The target was a single domain-containing protein from the mojavensis species complex.

Target sequence: MPEQRSTKPRGSSPSNRCRSSGLIFTSLWLMLLLQLATKTEGYRAIIPIDEANPGKCIYRGDLLPEGINNGIPPCQRLTCNADGSILIEGCGKLRIDKCNRGERIYPSKPFPECCLLRYKCKRPDGVPFYIERNAAEGA

Starting antibody Fv, each chain numbered sequentially: VH: QVQLKESGPGLVAPSQSLSITCTVSGFSLKYYAVNWIRQPPGKGLEWLGMILFNGKKSYNSALKSRLSITKDNSKSQVFLKMNSLQTDDTARYYCARRDIILTDKPRKIYWGQGTLVTVSA VL: DIQMTQTTSSLSASLGDRVTISCRASHDIDYLLNWYQQKPDGTLKLLIYYTFKLGSGVPSRFSGSGSGTDYSLTISNLEQEDVATYFCQQYDSDPYTFGGGTKLEIK

The two are predicted to dock like this:
Amino acid sequence: MPEQRSTKPRGSSPSNRCRSSGLIFTSLWLMLLLQLATKTEGYRAIIPIDEANPGKCIYRGDLLPEGINNGIPPCQRLTCNADGSILIEGCGKLRIDKCNRGERIYPSKPFPECCLLRYKCKRPDGVPFYIERNAAEGA
Amino acid sequence: QVQLKESGPGLVAPSQSLSITCTVSGFSLKYYAVNWIRQPPGKGLEWLGMILFNGKKSYNSALKSRLSITKDNSKSQVFLKMNSLQTDDTARYYCARRDIILTDKPRKIYWGQGTLVTVSA
Amino acid sequence: DIQMTQTTSSLSASLGDRVTISCRASHDIDYLLNWYQQKPDGTLKLLIYYTFKLGSGVPSRFSGSGSGTDYSLTISNLEQEDVATYFCQQYDSDPYTFGGGTKLEIK
């Protein structure tokens, strides 16, 4: 049975929320860990509060538990905020000239692994070749 | 244990309205969406619309002006109304429920047996 | 609206065969595709969801594949109980359209 609506990313340009400040030894390790985490982020979008159900997160007809929910098709991580808004993190739109739109190598794995795409591309002579890129890193 | 059963009028004249009731058991409408699908005889399936656990609705865009889906959680009933019937609205009408998207078990869809509605002069 | 096309409306095969049923979407649906089985008595069952994932109680001889606009259902080691009509359905966007169906018969 289908859900109510597509949650495909809109053209919003996700950005990492505030990176760690501070440049002490522990801050350096934290910045490295944050950079590894930010390499896994794609696009970000907000589903606003459902006015009929404040404080409840509704995604495609389901109640989401508060906190982080990963493994949400098609390759999304959803964070249910206490006010009922939902942060969606998904694969960025990464187009490569002379290539198709890309196919997921691991469509069933959780975000961000499922954002790894294989593109079929053409040389000027028409001979195909393939490129792999992780669309979670497209910013 | 999860069951859905459609109850409809059988035969309806053109230009009249259709009302079908989906009675559910084994689950609460407070937690699950219910979908409506129809199948004309000898033809494929057509999604009509759904009502979410919170009462929000979504309709097939081609039929939206003629459709209304409502429910009564306390009676475990979902209602489909379709106006201005024509003979090509003759079909078997189904209600269906799916498992919650976040279950760690394989997904299942629960279908009613369907009720045949014939639109004939 | 996204149109779903199953160009093969009827297919005959022998017991034990490997059968593939195709489904094409008019737009990229990003793996948001279900396969349903409808037995001759009209009973409907979800076979595959999200292109690859088996529905509850579905034997492993059923599998799904595809991406973008092109999707397939494969039945390996065909059995008599697999006589049915098979429908694909996209759930990427409203309306959640179905393919026209492929009727599978045993020779």
């Amino acid at each position: 049975m289908p859900e109510q609506r597509s949650t495909k990313p809109r053209g919003s340009s996700p950005s990492n929320r505030c990176r760690s400040s501070g440049l002490i030894f522990t801050s350096l390790w934290l910045m490295l860990l944050l950079q590894l985490a930010t390499k896994t982020e794609g696009y970000r979008a907000i589903i606003p509060i459902d006015e009929a159900n404040p404080g409840k997160c509704i995604y495609r007809g389901d109640l989401l538990p508060e906190g982080i929910n990963n493994g949400i098709p098609p390759c999304q991580r959803l964070t249910c905020n206490a006010d009922g808004s939902i942060l969606i993190e998904g694969c960025g739109k990464l187009r490569i000239d002379k290539c198709n739109r890309g196919e997921r190598i691991y469509p069933s794995k959780p975000f961000p692994e499922c954002c790894l795409l294989r593109y079929k591309c053409k040389r000027p002579d028409g001979v195909p070749f393939y490129i792999e890129r992780n669309a979670a890193e497209g910013a | 244990q999860v069951q859905l059963k459609e109850s409809g009028p059988g035969l309806v004249a053109p230009s009249q309205s259709l009302s079908i009731t989906c009675t559910v058991s084994g689950f609460s409408l407070k937690y699950y969406a219910v979908n409506w699908i129809r199948q004309p005889p000898g033809k494929g399936l057509e999604w009509l619309g759904m009502i979410l656990f919170n009462g929000k609705k979504s309709y097939n865009s081609a039929l939206k002006s003629r459709l209304s889906i409502t429910k009564d959680n306390s009676k475990s009933q979902v209602f489909l109304k379709m106006n201005s019937l024509q003979t090509d609205d003759t079909a078997r009408y189904y209600c269906a429920r799916r498992d919650i998207i976040l279950t760690d078990k394989p997904r299942k869809i629960y279908w009613g047996q369907g009720t045949l509605v014939t639109v004939s002069a | 609206d996204i149109q779903m096309t199953q160009t093969t409306s009827s297919l005959s095969a022998s017991l034990g065969d490997r059968v593939t049923i195709s489904c094409r979407a008019s737009h990229d649906i990003d793996y948001l595709l279900n396969w349903y089985q409808q037995k001759p008595d009209g009973t409907l069952k979800l076979l595959i969801y999200y292109t690859f994932k088996l529905g509850s109680g579905v034997p492993s001889r059923f599998s799904g594949s595809g991406s973008g606009t092109d999707y397939s259902l494969t039945i390996s080691n065909l059995e008599q109980e697999d006589v049915a009509t098979y429908f694909c359905q996209q759930y990427d966007s409203d309306p959640y359209t179905f393919g026209g169906g492929t009727k599978l018969e045993i020779k």

Nothing was measured experimentally; all structures and binding effects were computational predictions.

The first round made heavy-chain L52V/I100K/I101Y. In CDR-H2, Leu52 had contacted target Gln4 and Gly61; in CDR-H3, Ile100 had touched Asp62, and Ile101 both Glu3 and Asp62. Once these substitutions were made, the predicted interaction strengthened, and this design became the current lead. Val52 retained only Gly61, Lys100 lay against Asp62, and Tyr101 hydrogen-bonded to target Glu3, Arg60 and Asp62 while reaching Ile72. A polar aromatic plausibly suited this charged patch, although no substitution was tested alone.

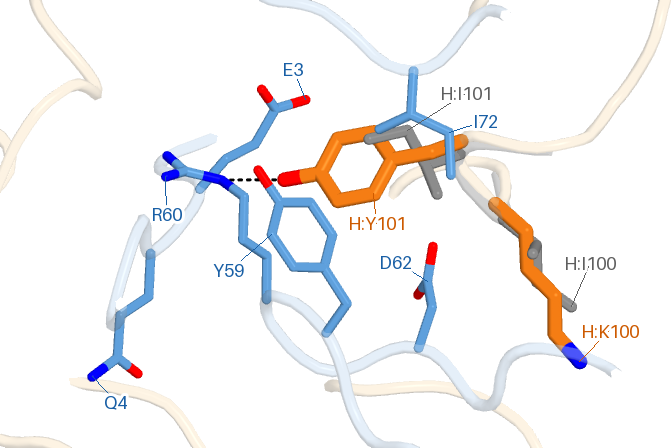
Heavy-chain I101Y/I100K near target Glu3, Arg60 and Asp62, with old side chains gray, new ones orange and target residues blue. The close-ups each come from a single predicted structure, whose polar contacts are dashed; only those that persist from model to model count as bonds in the text.

Next came heavy-chain Y101R/L102Y with light-chain D30R. Tyr101 held the bonds just described, Leu102 contacted target Leu64, Pro65, Asn69 and Ile72, and Asp30 in CDR-L1 paired with target Arg104. The combination yielded a binder predicted to grip less firmly than the current lead. The pose moved, Arg101 lost steady contact, Tyr102 kept only Leu64, and Arg30 approached target Arg60. Lost bonds and charge repulsion probably both contributed.

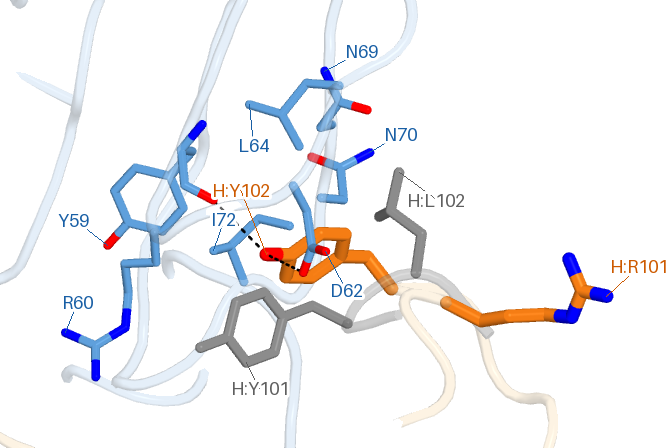
Heavy-chain L102Y/Y101R near target Arg60, Asp62, Leu64 and Ile72.

Heavy-chain M50N with light-chain D28T replaced a methionine resting on target Gln4 and an aspartate without a steady partner. For this pair, binding was expected to fall. In an altered pose, Asn50 left the target and Thr28 only grazed target Arg101, suggesting that methionine's reach had been useful.

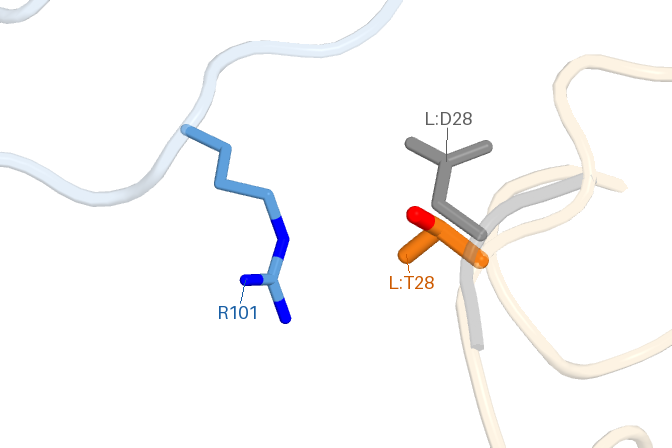
Light-chain D28T near target Arg101, with the old binder overlaid on the new pose.

Light-chain D30S alone replaced the aspartate paired with target Arg104. Once it was made, the predicted interaction was severely undermined. Ser30 merely brushed target Pro74 and could form no salt bridge, implying that negative charge mattered here.

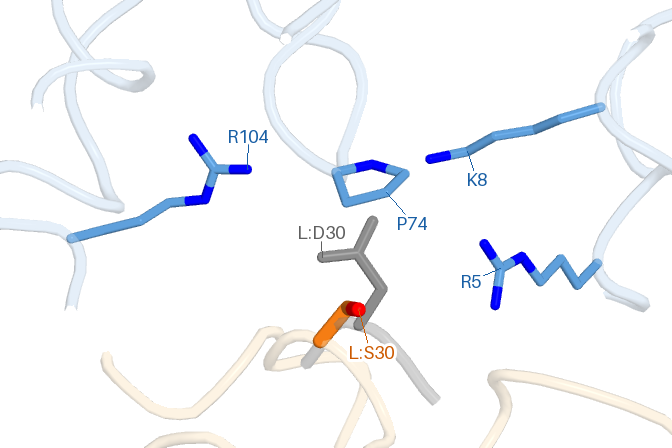
Light-chain D30S near target Pro74 and Arg104.

The fifth round combined heavy-chain Y101T/I109M with light-chain D92Y. Besides Tyr101, this changed Ile109, which touched target Met1, and Asp92 in CDR-L3, which paired with target Arg5 and Arg10. The resulting binder was predicted to grip far less firmly. No reliable pose emerged, perhaps because the aromatic ring and salt bridges were removed together.

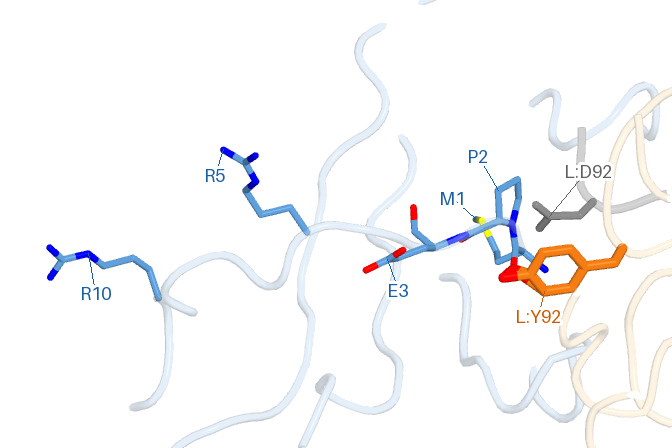
Light-chain D92Y near target Arg5 and Arg10.

Heavy-chain I109V with light-chain P95V altered the isoleucine on target Met1 and a CDR-L3 proline with no stable contact. Binding was expected to rise, and this design became the current lead. Neither valine steadily touched the target, but light-chain Ser93 gained a backbone hydrogen bond and Asp94 a salt bridge, both with target Arg60. Heavy-chain Tyr101 also reached target Tyr59. Replacing proline may have let CDR-L3 settle differently, though the substitutions were not separated.

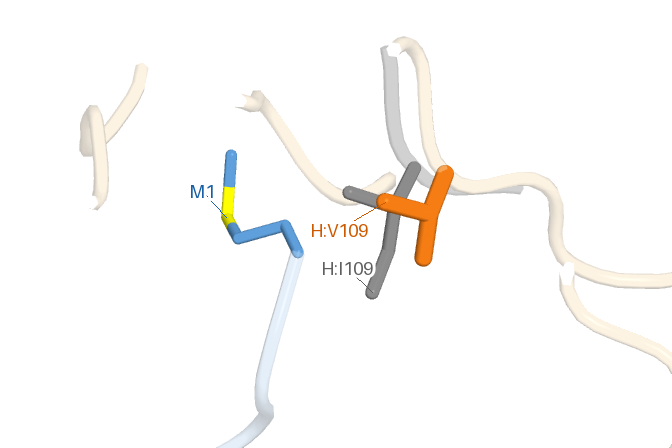
Heavy-chain I109V near target Met1.

Light-chain L32I/D92Y/D94N followed. Leu32 covered target Pro73 and Pro74, while Asp92 and Asp94 paired with target Arg5 and Arg60, respectively. Once these changes were made, the modelled interaction weakened. The pose changed, Ile32 kept only Pro74, and both salt bridges vanished. A new backbone hydrogen bond between Tyr92 and Arg60 apparently did not compensate.

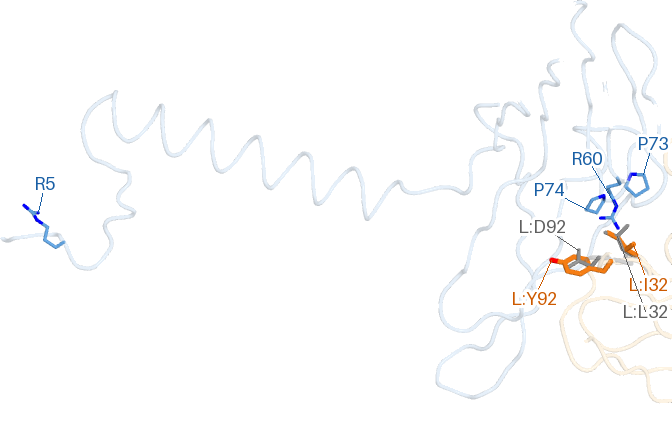
Light-chain L32I/D92Y near target Arg5, Arg60, Pro73 and Pro74.

Heavy-chain R107Y with light-chain Y50I changed a CDR-H3 arginine skimming target Pro73 and a CDR-L2 tyrosine lying across Pro73 and Pro74. This yielded a binder with a much weaker predicted grip. Tyr107 made no lasting contact, and Ile50 retained only Pro73. Aromatic rings pack well against proline, but either substitution could have caused the loss.

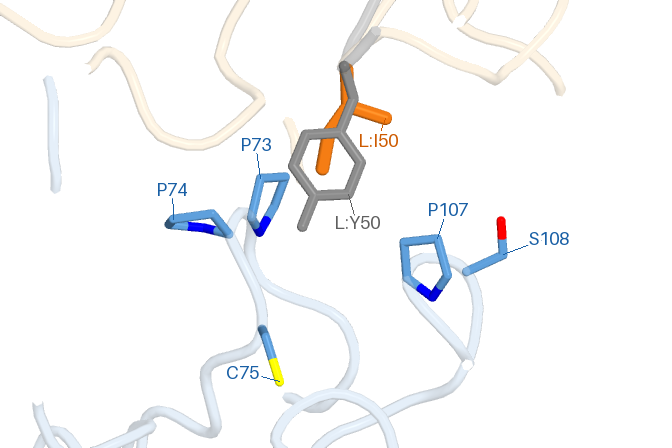
Light-chain Y50I near target Pro73 and Pro74.

The ninth round joined heavy-chain A33F/R97I with light-chain Y31L. Ala33 and Arg97 had no steady target partners, whereas Tyr31 lay against target Arg104 and hydrogen-bonded to its backbone. For this set, binding was expected to fall sharply. The complex could not be modelled with confidence. Leucine lacked tyrosine's hydroxyl, and the heavy-chain changes may have disturbed the antibody's own packing.

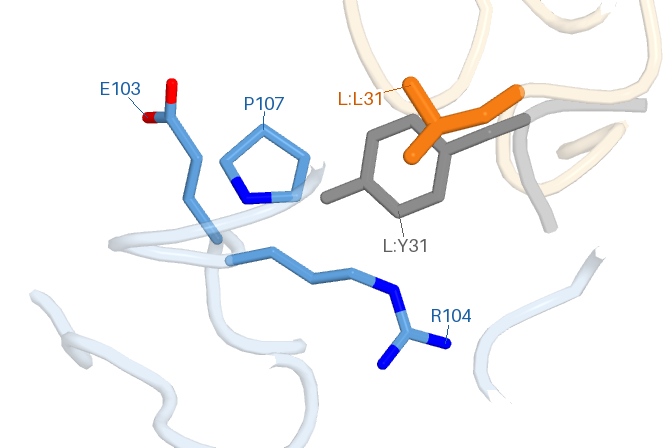
Light-chain Y31L near target Arg104 and Pro107.

Light-chain N34W replaced a CDR-L1 asparagine that made no regular target contact. Once it was introduced, the predicted interaction was greatly weakened. Trp34 found no partner either, although heavy-chain Tyr31 gained target Leu63. The contacts did not explain the loss; tryptophan may have crowded neighboring loops.

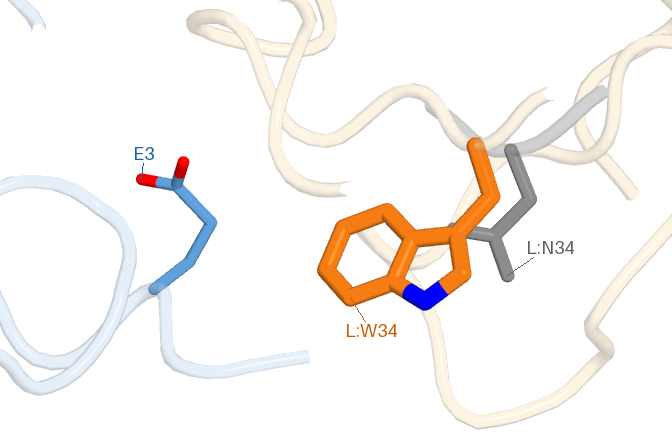
Light-chain N34W near target Glu3.

In heavy-chain V52I/T103E/R107Q, Val52 had rested on target Gly61, Thr103 had no steady contact, and Arg107 had skimmed target Pro73. These substitutions yielded a binder predicted to hold less firmly. Ile52 kept Gly61, while Glu103 and Gln107 stayed unengaged. The pose shifted, and light-chain Asp92 gained bonds to target Arg60, but light-chain Tyr31 and Ser93 lost their hydrogen bonds, a possible source of the decline.

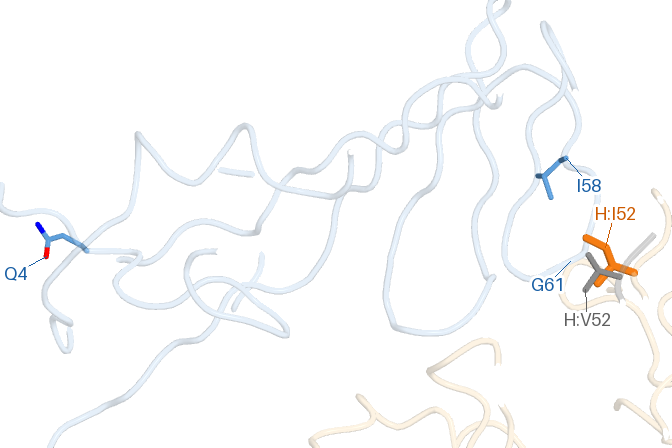
Heavy-chain V52I near target Ile58 and Gly61.

Light-chain S93Q changed the serine with a backbone hydrogen bond to target Arg60. Here, binding was expected to drop. Gln93 kept that bond, but heavy-chain Tyr101 lost target Tyr59 and light-chain Tyr31 lost its hydrogen bond to target Arg104. The longer side chain perhaps disturbed the fit indirectly.

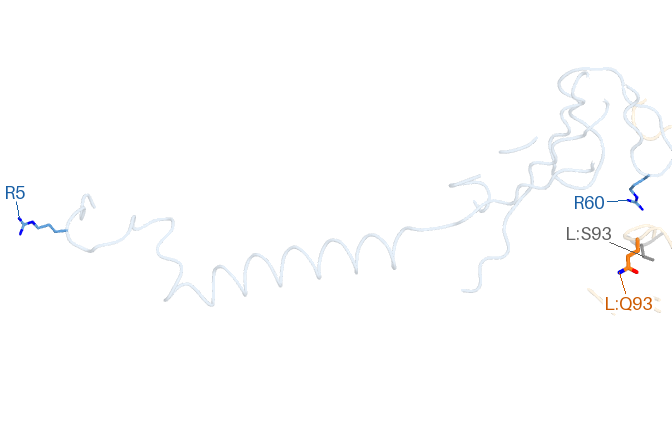
Light-chain S93Q near target Arg5 and Arg60.

Light-chain F52S replaced a CDR-L2 phenylalanine lying on target Pro107. Once it was made, the modelled interaction was undermined. Ser52 lost the contact and the pose moved. Heavy-chain Asn54 gained target Asp50 and Ile58, seemingly too little to offset the lost packing of ring against proline.

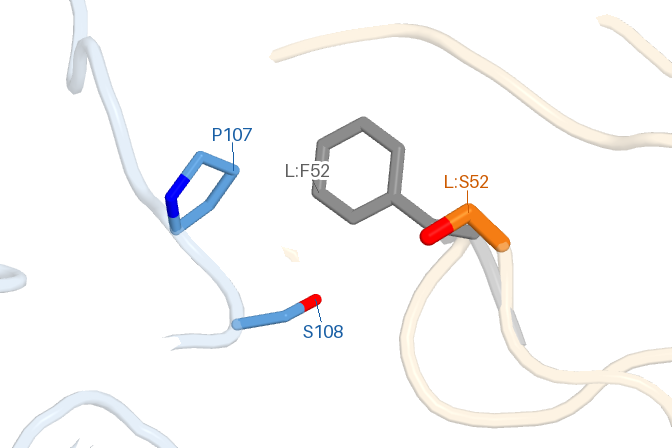
Light-chain F52S near target Pro107 and Ser108.

Light-chain D30S was then tried on the current lead, where Asp30 paired with target Arg5 and Arg104 and touched Pro74. It yielded a binder predicted to grip less firmly, though the penalty was smaller than before. In a shifted pose, Ser30 kept only Pro74, again pointing to the value of the charge.

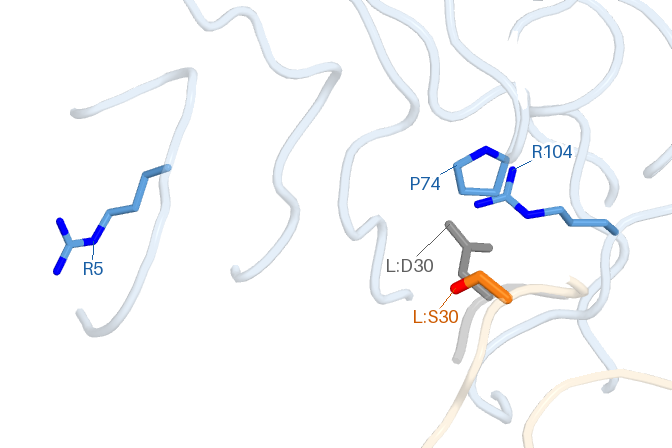
Light-chain D30S near target Arg5, Pro74 and Arg104.

Heavy-chain R107I changed only the arginine at the edge of target Pro73. For this substitution, binding was expected to fall steeply. Ile107 made no steady contact, the pose moved, and heavy-chain Phe53 lost target Gly61 while Tyr101 lost Tyr59 and its packing on Arg60. Since every design replacing Arg107 fared worse, it may have supported the shape of CDR-H3.

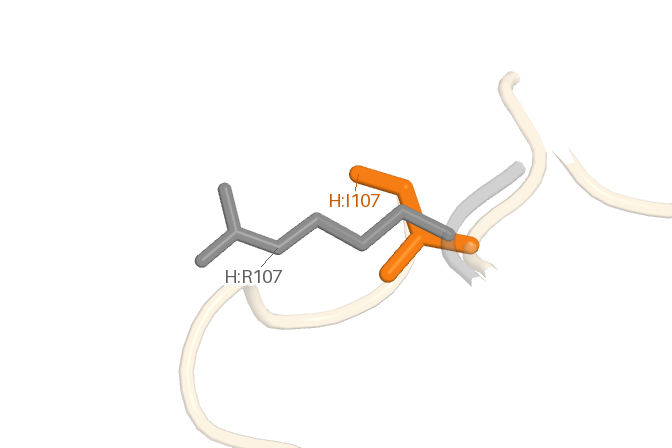
Heavy-chain R107I, with the old binder overlaid on the new pose and no target residue near enough to draw.

Heavy-chain D99E lengthened a CDR-H3 side chain with no stable target contact. Once it was made, the predicted interaction strengthened, and this design became the current lead. Glu99 remained unengaged, but the pose adjusted and heavy-chain Leu102 gained target Gly71. The benefit was presumably indirect.

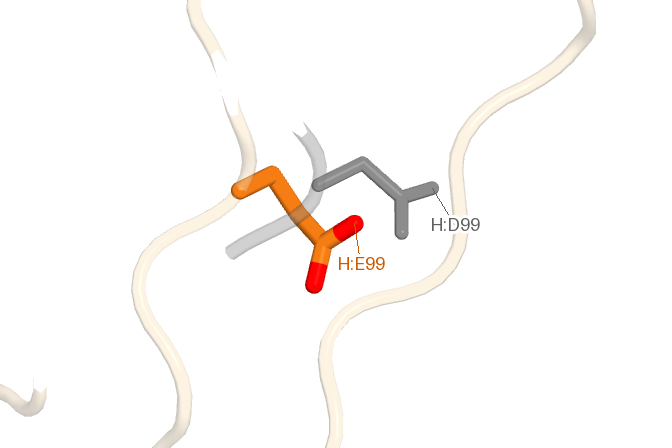
Heavy-chain D99E, with no target residue near enough to draw.

The best design overall carried heavy-chain L52V/D99E/I100K/I101Y/I109V and light-chain P95V. It had a confidently modelled interface and far better predicted binding than the start.

Final sequence: VH: QVQLKESGPGLVAPSQSLSITCTVSGFSLKYYAVNWIRQPPGKGLEWLGMIVFNGKKSYNSALKSRLSITKDNSKSQVFLKMNSLQTDDTARYYCARREKYLTDKPRKVYWGQGTLVTVSA VL: DIQMTQTTSSLSASLGDRVTISCRASHDIDYLLNWYQQKPDGTLKLLIYYTFKLGSGVPSRFSGSGSGTDYSLTISNLEQEDVATYFCQQYDSDVYTFGGGTKLEIK

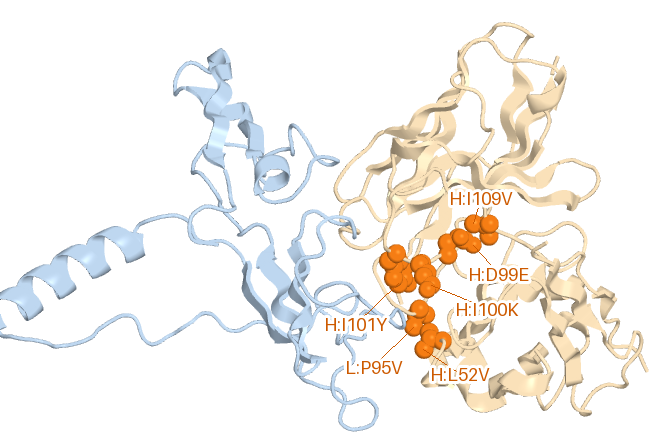
The final complex, with the target pale blue, the binder pale orange and side chains differing from the start as orange spheres.

The predictions favored acidic residues at light-chain positions 30, 92 and 94, facing target Arg5, Arg104 and Arg60, with the clearest evidence for Asp30. They also favored light-chain Tyr31, Leu32, Tyr50 and Phe52, whose rings and nonpolar surfaces covered target Pro73, Pro74 and Pro107. Around target Arg60 to Asp62, the preferred heavy chain offered a basic Arg98 to pair with Asp62, a hydrogen-bonding aromatic Tyr101, and nonpolar Val52 and Phe53 on Gly61, while Leu102 covered Gly71 and Ile72. Away from direct contact, heavy-chain Glu99 was preferred to aspartate. The predictions argued against neutralizing the light-chain acids, removing the aromatic rings, enlarging light-chain Asn34 or Ser93, and replacing heavy-chain Arg107, however little it touched the target.